# Editing a minibinder against D-xylose 1-dehydrogenase

A tryptophan stands out on one loop of this site on D-xylose 1-dehydrogenase, offering both a broad aromatic face and a hydrogen-bond donor. The starting binder, 69 residues in three helices, lies against this loop and the neighboring loops and helices. Nothing here is measured in a lab: every structure and outcome is a computed prediction.

Target sequence: MSRLSGKRTLITGGTSGIGLATAKSFLAEGARVIITGVNPDSLASARAELGSDVTVLAADSASIEAQRDLAAAVATEYGQLDVAFINAGVSVWQPIEAWTEEAYDRSFAINVKGPYFLIQSLLPVFANPASVVLNTSINAHVGMTNSSVYAATKAAFLSLSRTLSSELIGRGVRFNAVSPGPVETPLYDKLGIPDAYRDQATQAIAASIPLGRFGSPEEVAKAVLYLASDESAWTVGAEIIVDGGRTLNG

Starting binder: SELDEEIKEVIKEVVEAIVNLPNLTPEERAELIQILYEFPESDGDEDYEDTMRAILDRARRLLDKVRSR

Modelled complex:
């Protein structure tokens, strides 16, 4: 049963982690998929892994011109867009005394402003209905040390899921958010970290997670898939927290 | 890559400090665990190199502090 059969989809930040897992899930469910990234090696790796059926584009989230160009490319390839998963971002961690204005501005440019103007540029091509899923974070809710700017960008982005839904539902465009907690990434495998060190590192972090383990990118992708599909047609301006209960421990 | 090897080595050092340094204060232990949280959170970042180097620099300063006493 294909939950996204024939749907024309865009995933930003689709070359690794949650974005890549979501691209694979969307393909398995019958979608056409465009992914973006910025690192040439990661783009090449994603092309090799996903095959010729996926369009892989370079698009810098901090560049408004690049976001406009991406929207134009989507229009050219698809004509209309059924699903967007806005997942590209940065997670910069610094104590408050170490932040520079430049780093602050860059975090907001990538996590908030760029995606905002991408969405604006996509307005002429959104289908009716269309589903936009924003990747936010439990850091919008939990006061983690060193996360002040990152958390602020994710709180701002989470707010957009509600305001843009309210504004655009009359055109059939609905916005929702997925807020992951700690998720396993390919980082440890990519780095070749020995199992003993990986197990100790993950156990130290997992002690704060009620389910006792990291989530997988695929577990987050399942929530994205639900929000992307017509199964969630009555879900508008919502947030799905996928975090193993981490936010319950505050 | 050279950056990836640096990240790998620092993760191993942080784990070793958490496991092997019995005199860590609770605050120092929490800071080291926070470092282990930050690396996977920054995987896939658009500014991967810059964000990873920032974490590396903080991790190294913390490791120097806890090892030097």
């Amino acid at each position: 049963m294909s939950r996204l059969s024939g749907k024309r989809t865009l995933i930003t930040g689709g070359t690794s982690g949650i974005g890549l897992a979501t691209a694979k899930s969307f393909l398995a469910e019958g979608a056409r998929v465009i992914i973006t990234g910025v690192n040439p090696d990661s783009l090449a790796s994603a092309r090799a892994e996903l095959g010729s059926d996926v369009t892989v584009l370079a698009a810098d989230s901090a560049s408004i011109e690049a976001q406009r160009d991406l929207a134009a490319a989507v229009a050219t390839e698809y004509g209309q867009l059924d699903v967007a998963f806005i997942n590209a971002g940065v997670s910069v961690w610094q104590p408050i005394e170490a932040w520079t204005e430049e780093a602050y501005d860059r975090s907001f440019a990538i996590n908030v402003k760029g995606p905002y103007f991408l969405i604006q540029s996509l307005l002429p091509v959104f289908a009716n209905p269309a589903s936009v899923v924003l990747n936010t974070s439990i850091n919008a809710h939990v006061g983690m040390t060193n996360s002040s700017v990152y958390a602020a960008t994710k709180a701002a982005f989470l707010s957009l899921s509600r305001t843009l839904s309210s504004e655009l539902i009359g055109r059939g465009v609905r916005f929702n958010a997925v807020s992951p907690g700690p998720v396993e990434t390919p980082l440890y495998d990519k780095l070749g970290i020995p199992d003993a060190y990986r197990d100790q590192a993950t156990q130290a972090i997992a002690a704060s997670i009620p389910l006792g383990r990291f989530g997988s990118p695929e577990e987050v992708a399942k929530a994205v898939l639900y929000l992307a599909s017509d199964e969630s047609a009555w879900t508008v301006g919502a947030e799905i927290i996928v975090d193993g209960g981490r936010t319950l421990n505050g | 890559s050279e950056l990836d090897e640096e990240i790998k080595e620092v993760i191993k050092e942080v784990v070793e400090a958490i496991v092997n340094l019995p005199n860590l204060t609770p605050e120092e232990r929490a800071e080291l665990i926070q470092i282990l949280y930050e690396f996977p959170e920054s995987d896939g970042d658009e500014d991967y190199e810059d964000t990873m180097r920032a974490i590396l620099d903080r991790a190294r300063r913390l490791l120097d502090k806890v090892r030097s006493r």

Each design edits the reference, meaning the best binder so far, and is compared with it. Edited positions always belong to the binder.

## 1. V15E

V15, in the binder's first helix, packs against target Y197, Q200 and A201. Placing V15E in this binding region is predicted to disfavor binding, and the edit is dropped. Glutamate still meets Y197 and A201 but loses Q200. The likely cost is a charge pressed against a largely nonpolar patch, with no partner to replace its water.

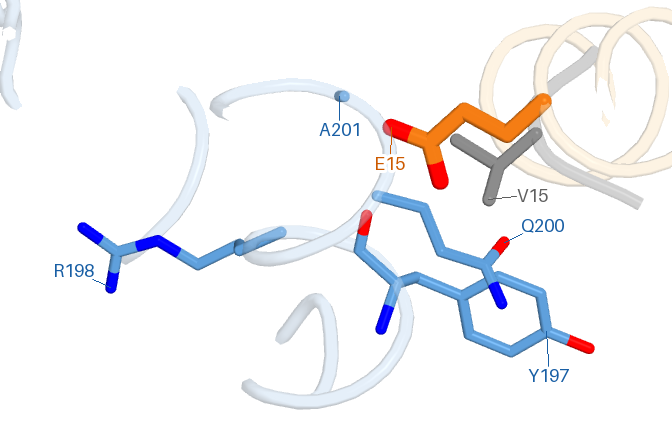
V15E beside target Y197, Q200 and A201, with the old side chain gray, the new one orange and target residues blue. Dashes in these pictures mark polar contacts in a single prediction; only those that persist from model to model count as bonds in the text.

## 2. P40Q

P40, in the second helix, only grazes target V183, T185, L187, Y188 and F214. The predicted binding verdict for P40Q is an improvement, so this design becomes the reference. Glutamine packs on target F214, although binder M52 loses target L187. The longer side chain probably fills space that proline leaves open, and removing proline may also ease the helix.

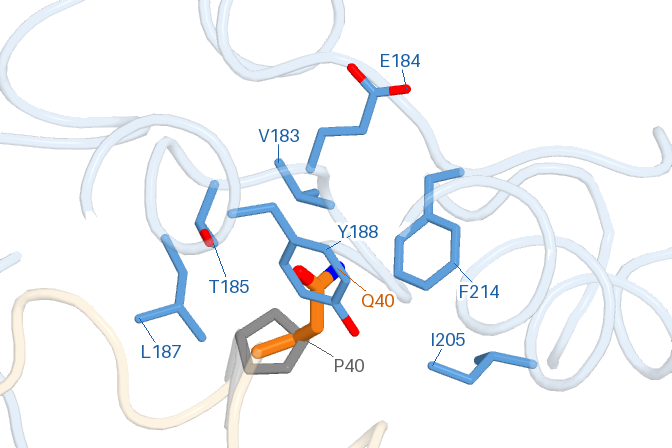
P40Q among target V183, T185, L187, Y188 and F214.

## 3. D43S/D45S/D50F

In the binder's interface loop, D43 hydrogen-bonds to target T185 and the L187 backbone and forms a salt bridge with K190. Binder D45 packs on target V90 and bonds to S91, while D50, in the third helix, has no lasting contact.

With these edits in place, the binder is predicted to match the reference, which stays. S43 keeps the T185 bond but loses the L187 bond and the salt bridge. S45 holds the target S91 backbone, and F50 reaches target V92 and A103. New packing may offset lost polar contacts.

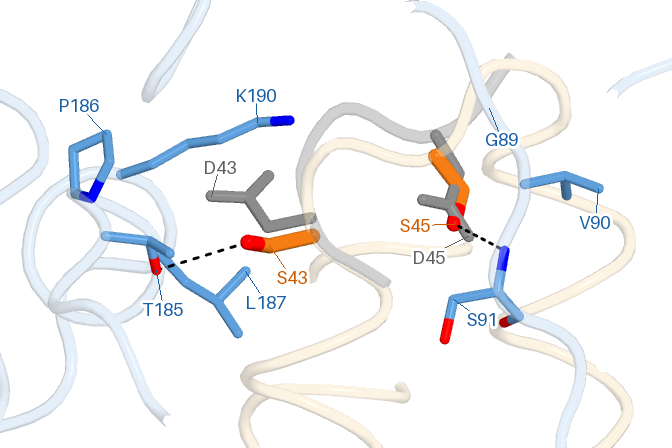
D43S and D45S near target V90, S91, T185, L187 and K190.

## 4. E38S/A54T

Binder E38, in the second helix, packs on target W93 and hydrogen-bonds to N146. A54, in the third, brushes target Q94. The edited binder is computed to be comparable to the reference and is set aside. Serine gives up the bond and most of the W93 contact, while threonine packs on Q94. Binder Q34 picks up both W93 and N146, which may cover the loss.

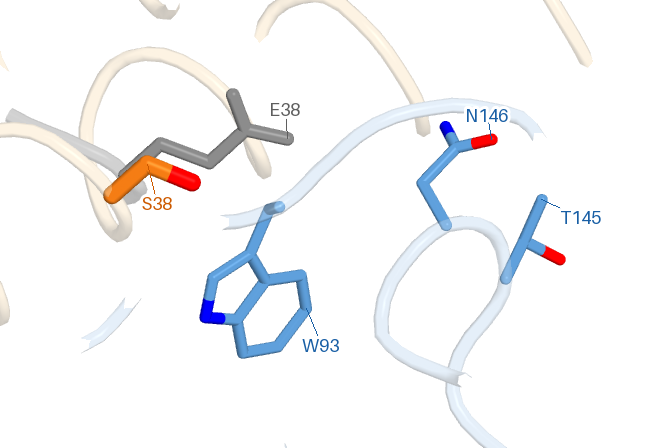
E38S beside target W93, T145 and N146.

## 5. K12I/F39L/D50F

Binder K12, in the first helix, packs on target Y197. F39, in the second, skims target L187, and D50 has no steady partner. Together these edits are predicted to favor binding, and all are carried forward.

I12 and L39 keep much the same contacts, while F50 settles against target V92, A103 and R106. An aromatic ring suits these small nonpolar side chains and the arginine's hydrocarbon stem. Still, D50F is also part of design 3, which shows no net gain, so the credit belongs to the combination.

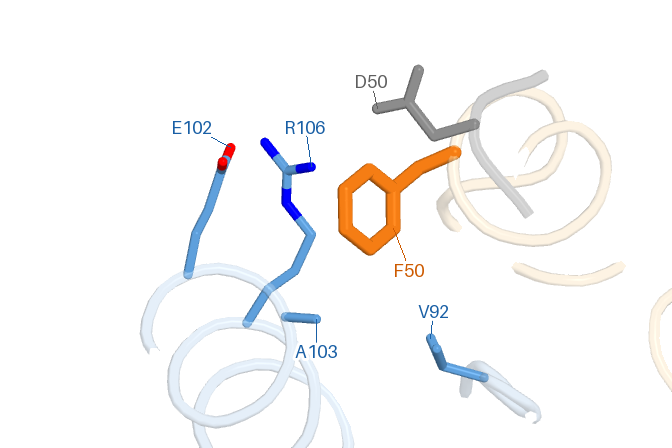
D50F against target V92, A103 and R106.

## 6. K8I/E46T/R58K

Binder K8, in the first helix, packs on target L191 and I193 and bonds to the L191 backbone. Loop residue E46 reaches target V38, S61 and I110, hydrogen-bonding to S61 and, backbone to backbone, to G89. Binder R58, in the third helix, bonds to the target W93 backbone and packs on P95.

The predicted verdict is much worse binding, and the edits are discarded. I8 keeps its packing without the bond, and K58 keeps its bond without P95. T46 touches only target G89 and V90. Losing the glutamate's reach and hydrogen bonds is a plausible cause, though no edit is isolated.

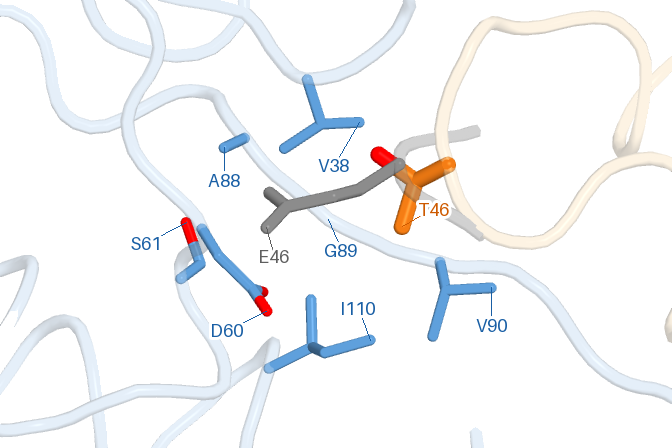
E46T among target V38, D60, S61, G89, V90 and I110.

## 7. I33D/Y37M/A54K

In the binder's second helix, I33 packs on target A204 and I205, and Y37 on W93, M144, P182 and I205. Binder A54 lightly touches target Q94. With these edits, modelled binding is level with the reference, which stays. D33 retains only A204, M37 retains W93 and I205, and K54 packs on Q94. Binder Q40 gains a bond to the target V183 backbone, perhaps compensating for the thinner packing.

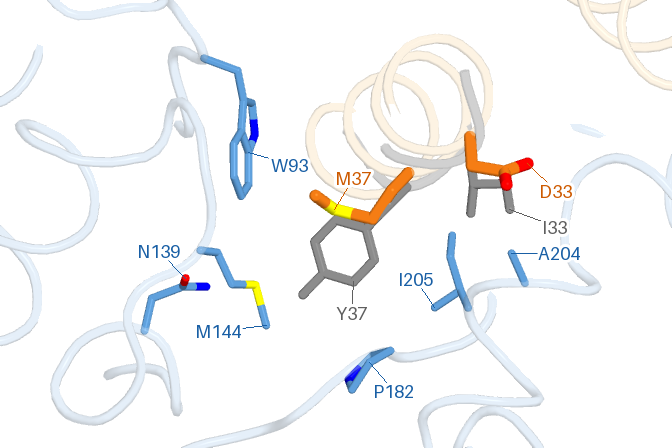
Y37M and I33D near target W93, M144, P182, A204 and I205.

## 8. I7V

I7, early in the first helix, rests on target L191. The binder with I7V is predicted to be comparable to the reference, so isoleucine stays. Valine still reaches L191, suggesting that a slightly smaller branched side chain serves this nonpolar contact equally well.

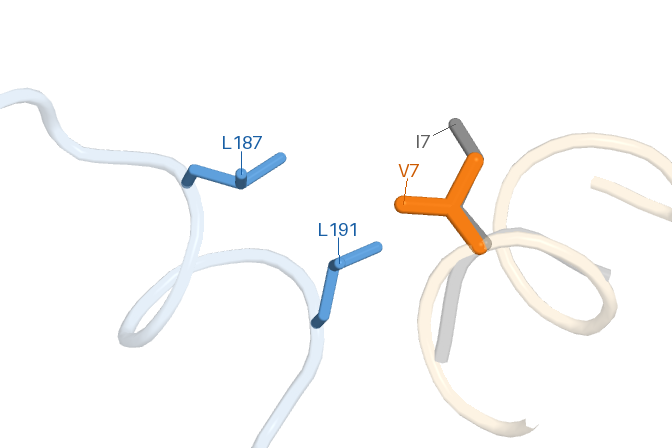
I7V beside target L187 and L191.

## 9. E16D/K65I

Binder E16, in the first helix, packs on and hydrogen-bonds to target Y197. K65, late in the third helix, makes no regular contact. The pair has a neutral predicted influence on binding and is not kept. The shorter D16 hardly reaches Y197, and I65 also lacks a partner. The bond to the tyrosine seems to add little.

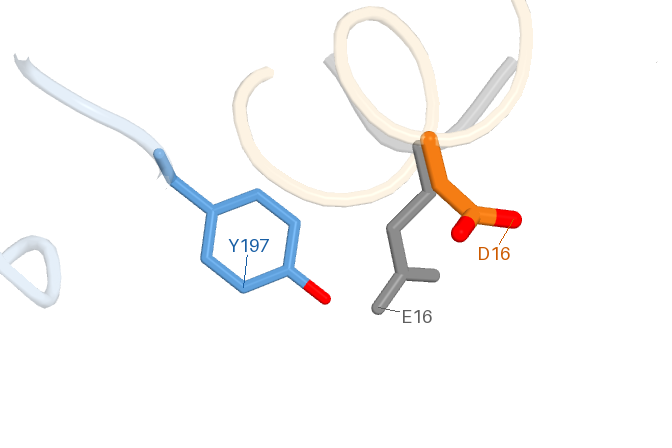
E16D beside target Y197.

## 10. E41D/T51A/A54P

Binder E41, in the second helix, packs on target W93 and bonds through its backbone to S91. In the third helix, T51 packs on target V90, S91 and V92, and A54 grazes Q94. The computed verdict is improved binding, making this the new reference.

D41 keeps the old contacts and adds hydrogen bonds to S91 and W93. A51 and P54 touch that loop only lightly, and binder F50 gains target V90. The shorter acid may sit better against the loop's donors while alanine makes room, but the three edits cannot be separated.

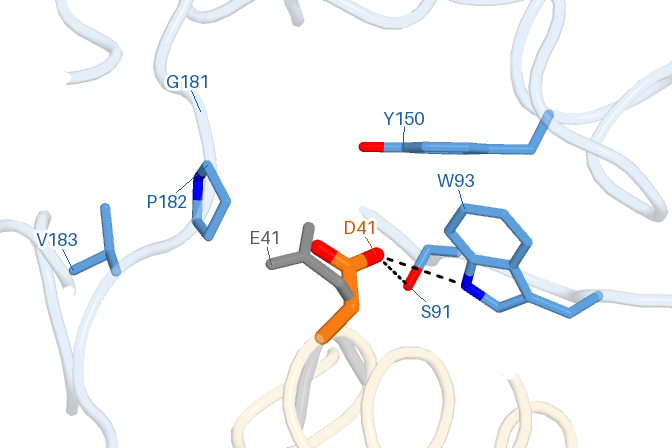
E41D near target S91, W93 and Y150.

## 11. I11L/E16D

Binder I11, in the first helix, packs on target L187, Y188 and I193, and E16 bonds to Y197. With both edits in place, the binder is expected to match the reference, and neither is adopted. Leucine meets the same residues, so this greasy patch appears to accept either shape. D16 again loses the Y197 bond at no evident cost.

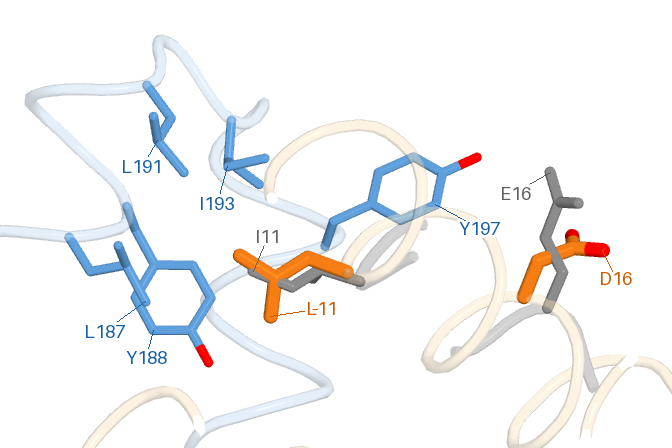
I11L and E16D beside target L187, Y188, I193 and Y197.

## 12. E38M/Q40M

Binder E38 packs on target W93 and bonds to N146, while Q40 packs on T185 and F214. The double methionine design is predicted to bind more weakly than the reference and is dropped.

M38 keeps only W93. M40 packs on target A201 and F214 and bonds backbone to backbone with T185. Design 4 tolerates losing the bond from E38, so that loss alone is an unconvincing explanation. Nearby shifts may matter more: binder D41 loses its backbone bond to target S91, and binder Y37 loses target M144.

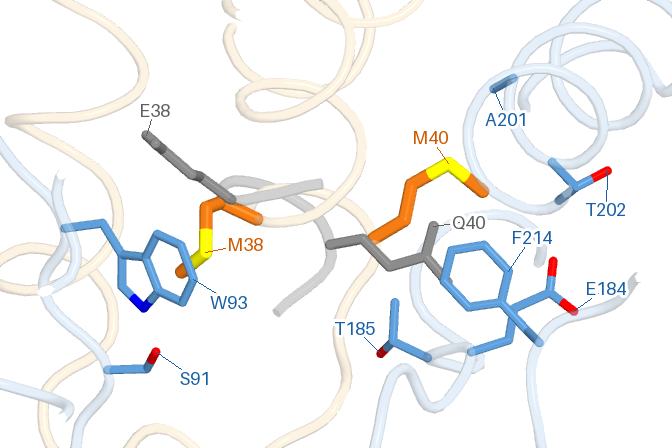
Q40M and E38M near target W93, T185, A201 and F214.

## 13. Q40V/F50M

Binder Q40 lies against target T185 and F214, and F50 covers V90, V92, A103 and R106. These edits have no clear effect on predicted binding, and the reference stands. V40 trades F214 for Y188, and M50 covers the same patch as phenylalanine. Position 50 probably needs nonpolar bulk more than a ring, and position 40 can apparently manage without an amide.

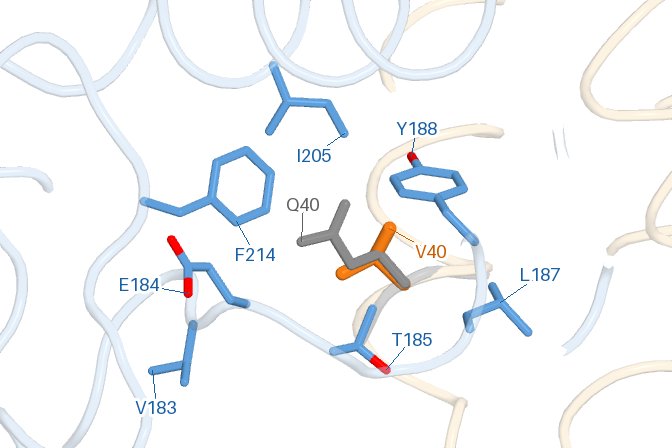
Q40V among target T185, Y188 and F214.

## 14. S42A/D45S

Binder S42, at the end of the second helix, hydrogen-bonds to both the backbone and side chain of target S91. D45 does the same and packs on V90. The predicted verdict is better binding, and both edits enter the reference.

A42 merely brushes S91, while S45 keeps V90 and the S91 backbone bond. Binder Y48 gains packing on target K190. The contacts do not readily explain a gain with fewer hydrogen bonds, though removing a charge from this acidic binder loop may help. D45S also appears in the neutral design 3, so it cannot be credited alone.

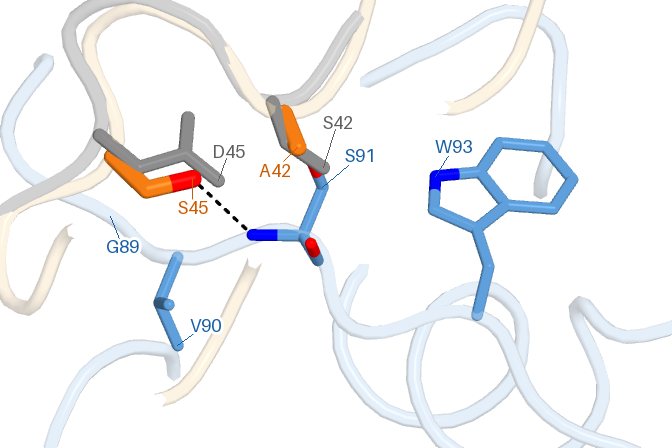
D45S and S42A beside target V90, S91 and W93.

## 15. K8L

Binder K8 packs on target L191 and I193 and bonds to the backbone at L191 and G192. With K8L, the binder is predicted to perform like the reference, so lysine stays. Leucine preserves the packing without the bonds, suggesting that nonpolar contact is enough here. This also makes K8I a less likely cause of the drop in design 6.

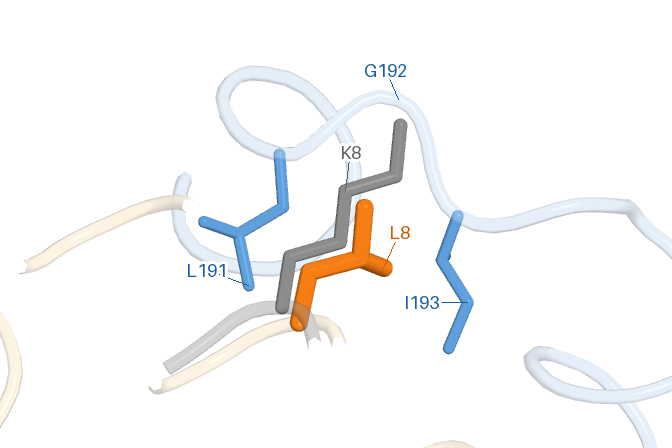
K8L beside target L191, G192 and I193.

## 16. Y37L/Q40F/S45L

Binder Y37 spans target W93, M144, P182 and I205, and Q40 meets T185 and F214. Binder S45 packs on target V90 and bonds to the S91 backbone. The edited binder is computed to be far weaker than the reference and is discarded.

L37 loses M144 and P182, as methionine does in design 7 without a net penalty. L45 loses the S91 bond. F40 adds target Y188, A201, T202 and I205, yet touching more is no guarantee of fitting better. Crowding by the ring or the lost bond at position 45 could be responsible.

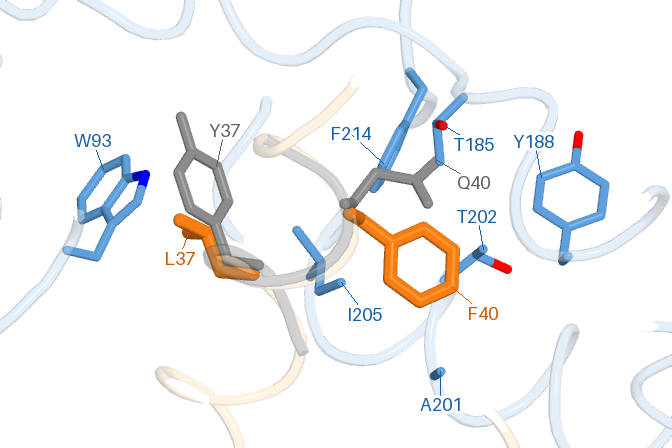
Q40F and Y37L among target W93, T185, Y188, I205 and F214.

## 17. A42P

Binder A42 makes only glancing contact with target S91. A42P is predicted to disfavor binding and is not kept. Proline grazes target I18, S91 and Y150, while neighboring binder D41 loses its backbone bond to S91 and its hold on W93. The rigid ring probably distorts the end of the helix and displaces that aspartate.

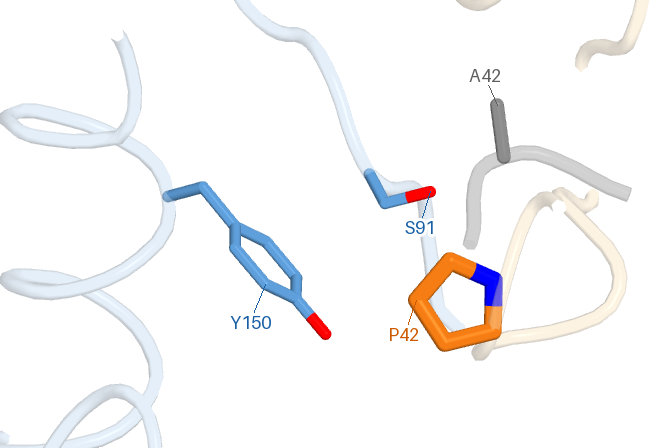
A42P near target S91 and Y150, with the old binder laid onto the new pose.

## 18. A51I/R58Y

Binder A51 sits lightly over target V90, S91 and V92, and R58 bonds to the W93 backbone. The modelled verdict is much worse binding, and the reference stays.

I51 packs on V90 and S91, while Y58 packs on P95 and loses the W93 bond. Binder S45 also loses its contacts with target V90 and S91. Isoleucine may wedge the binder loop away, or the missing bond at position 58 may be costly; this pair cannot distinguish the two.

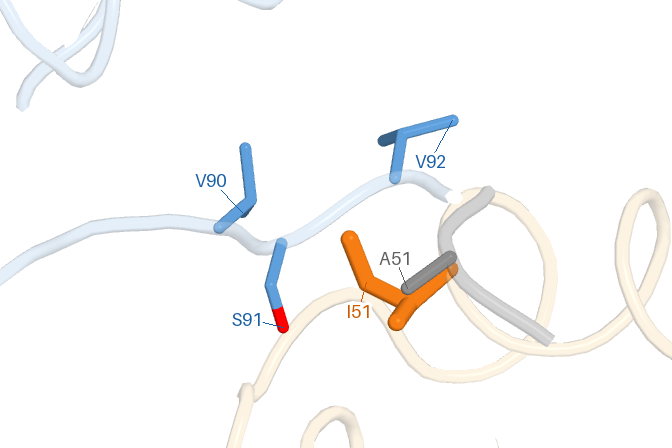
A51I against target V90, S91 and V92.

## The best design

Design 14 is the best overall, with a confidently modelled interface and far better predicted binding than the start. It carries K12I/F39L/P40Q/E41D/S42A/D45S/D50F/T51A/A54P.

Final binder: SELDEEIKEVIIEVVEAIVNLPNLTPEERAELIQILYELQDADGSEDYEFAMRPILDRARRLLDKVRSR

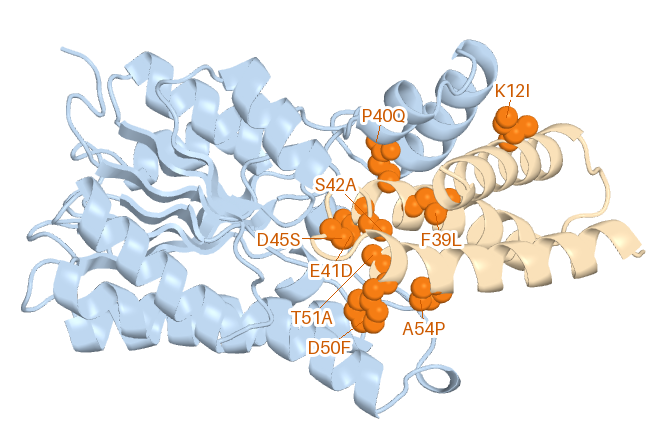
The whole final complex, with the target pale blue, the binder pale orange and side chains that differ from the start as orange spheres.

## What this target wants

The predictions favor a close polar fit along the target loop from G89 to W93. Aspartate at binder position 41 bonds to S91 and W93, serine at 45 holds the S91 backbone, and arginine at 58 holds the W93 backbone. Glutamate at binder position 46 bonds to target G89 and S61. Small residues at 42 and 51 accompany this fit. Most of this evidence comes from combined edits.

Around that loop, the predictions favor nonpolar packing. Binder positions 7, 8, 11, 12 and 15 use hydrocarbon surface to cover target Y188, L191, I193 and Y197. Tyrosine or methionine at binder position 37 spans target W93 and I205, and phenylalanine or methionine at 50 covers target V90, V92, A103 and R106. Position 40 does well with glutamine and tolerates valine. The hydrogen bonds from binder positions 8 and 16 appear dispensable.

The clearest things to avoid are glutamate at binder position 15 and proline at 40 or 42, each predicted to be worse in a single-edit comparison. Threonine at 46, methionine or phenylalanine at 40, leucine at 45, isoleucine at 51 and replacements for arginine at 58 also warrant caution, though they appear only within combinations predicted to bind more weakly.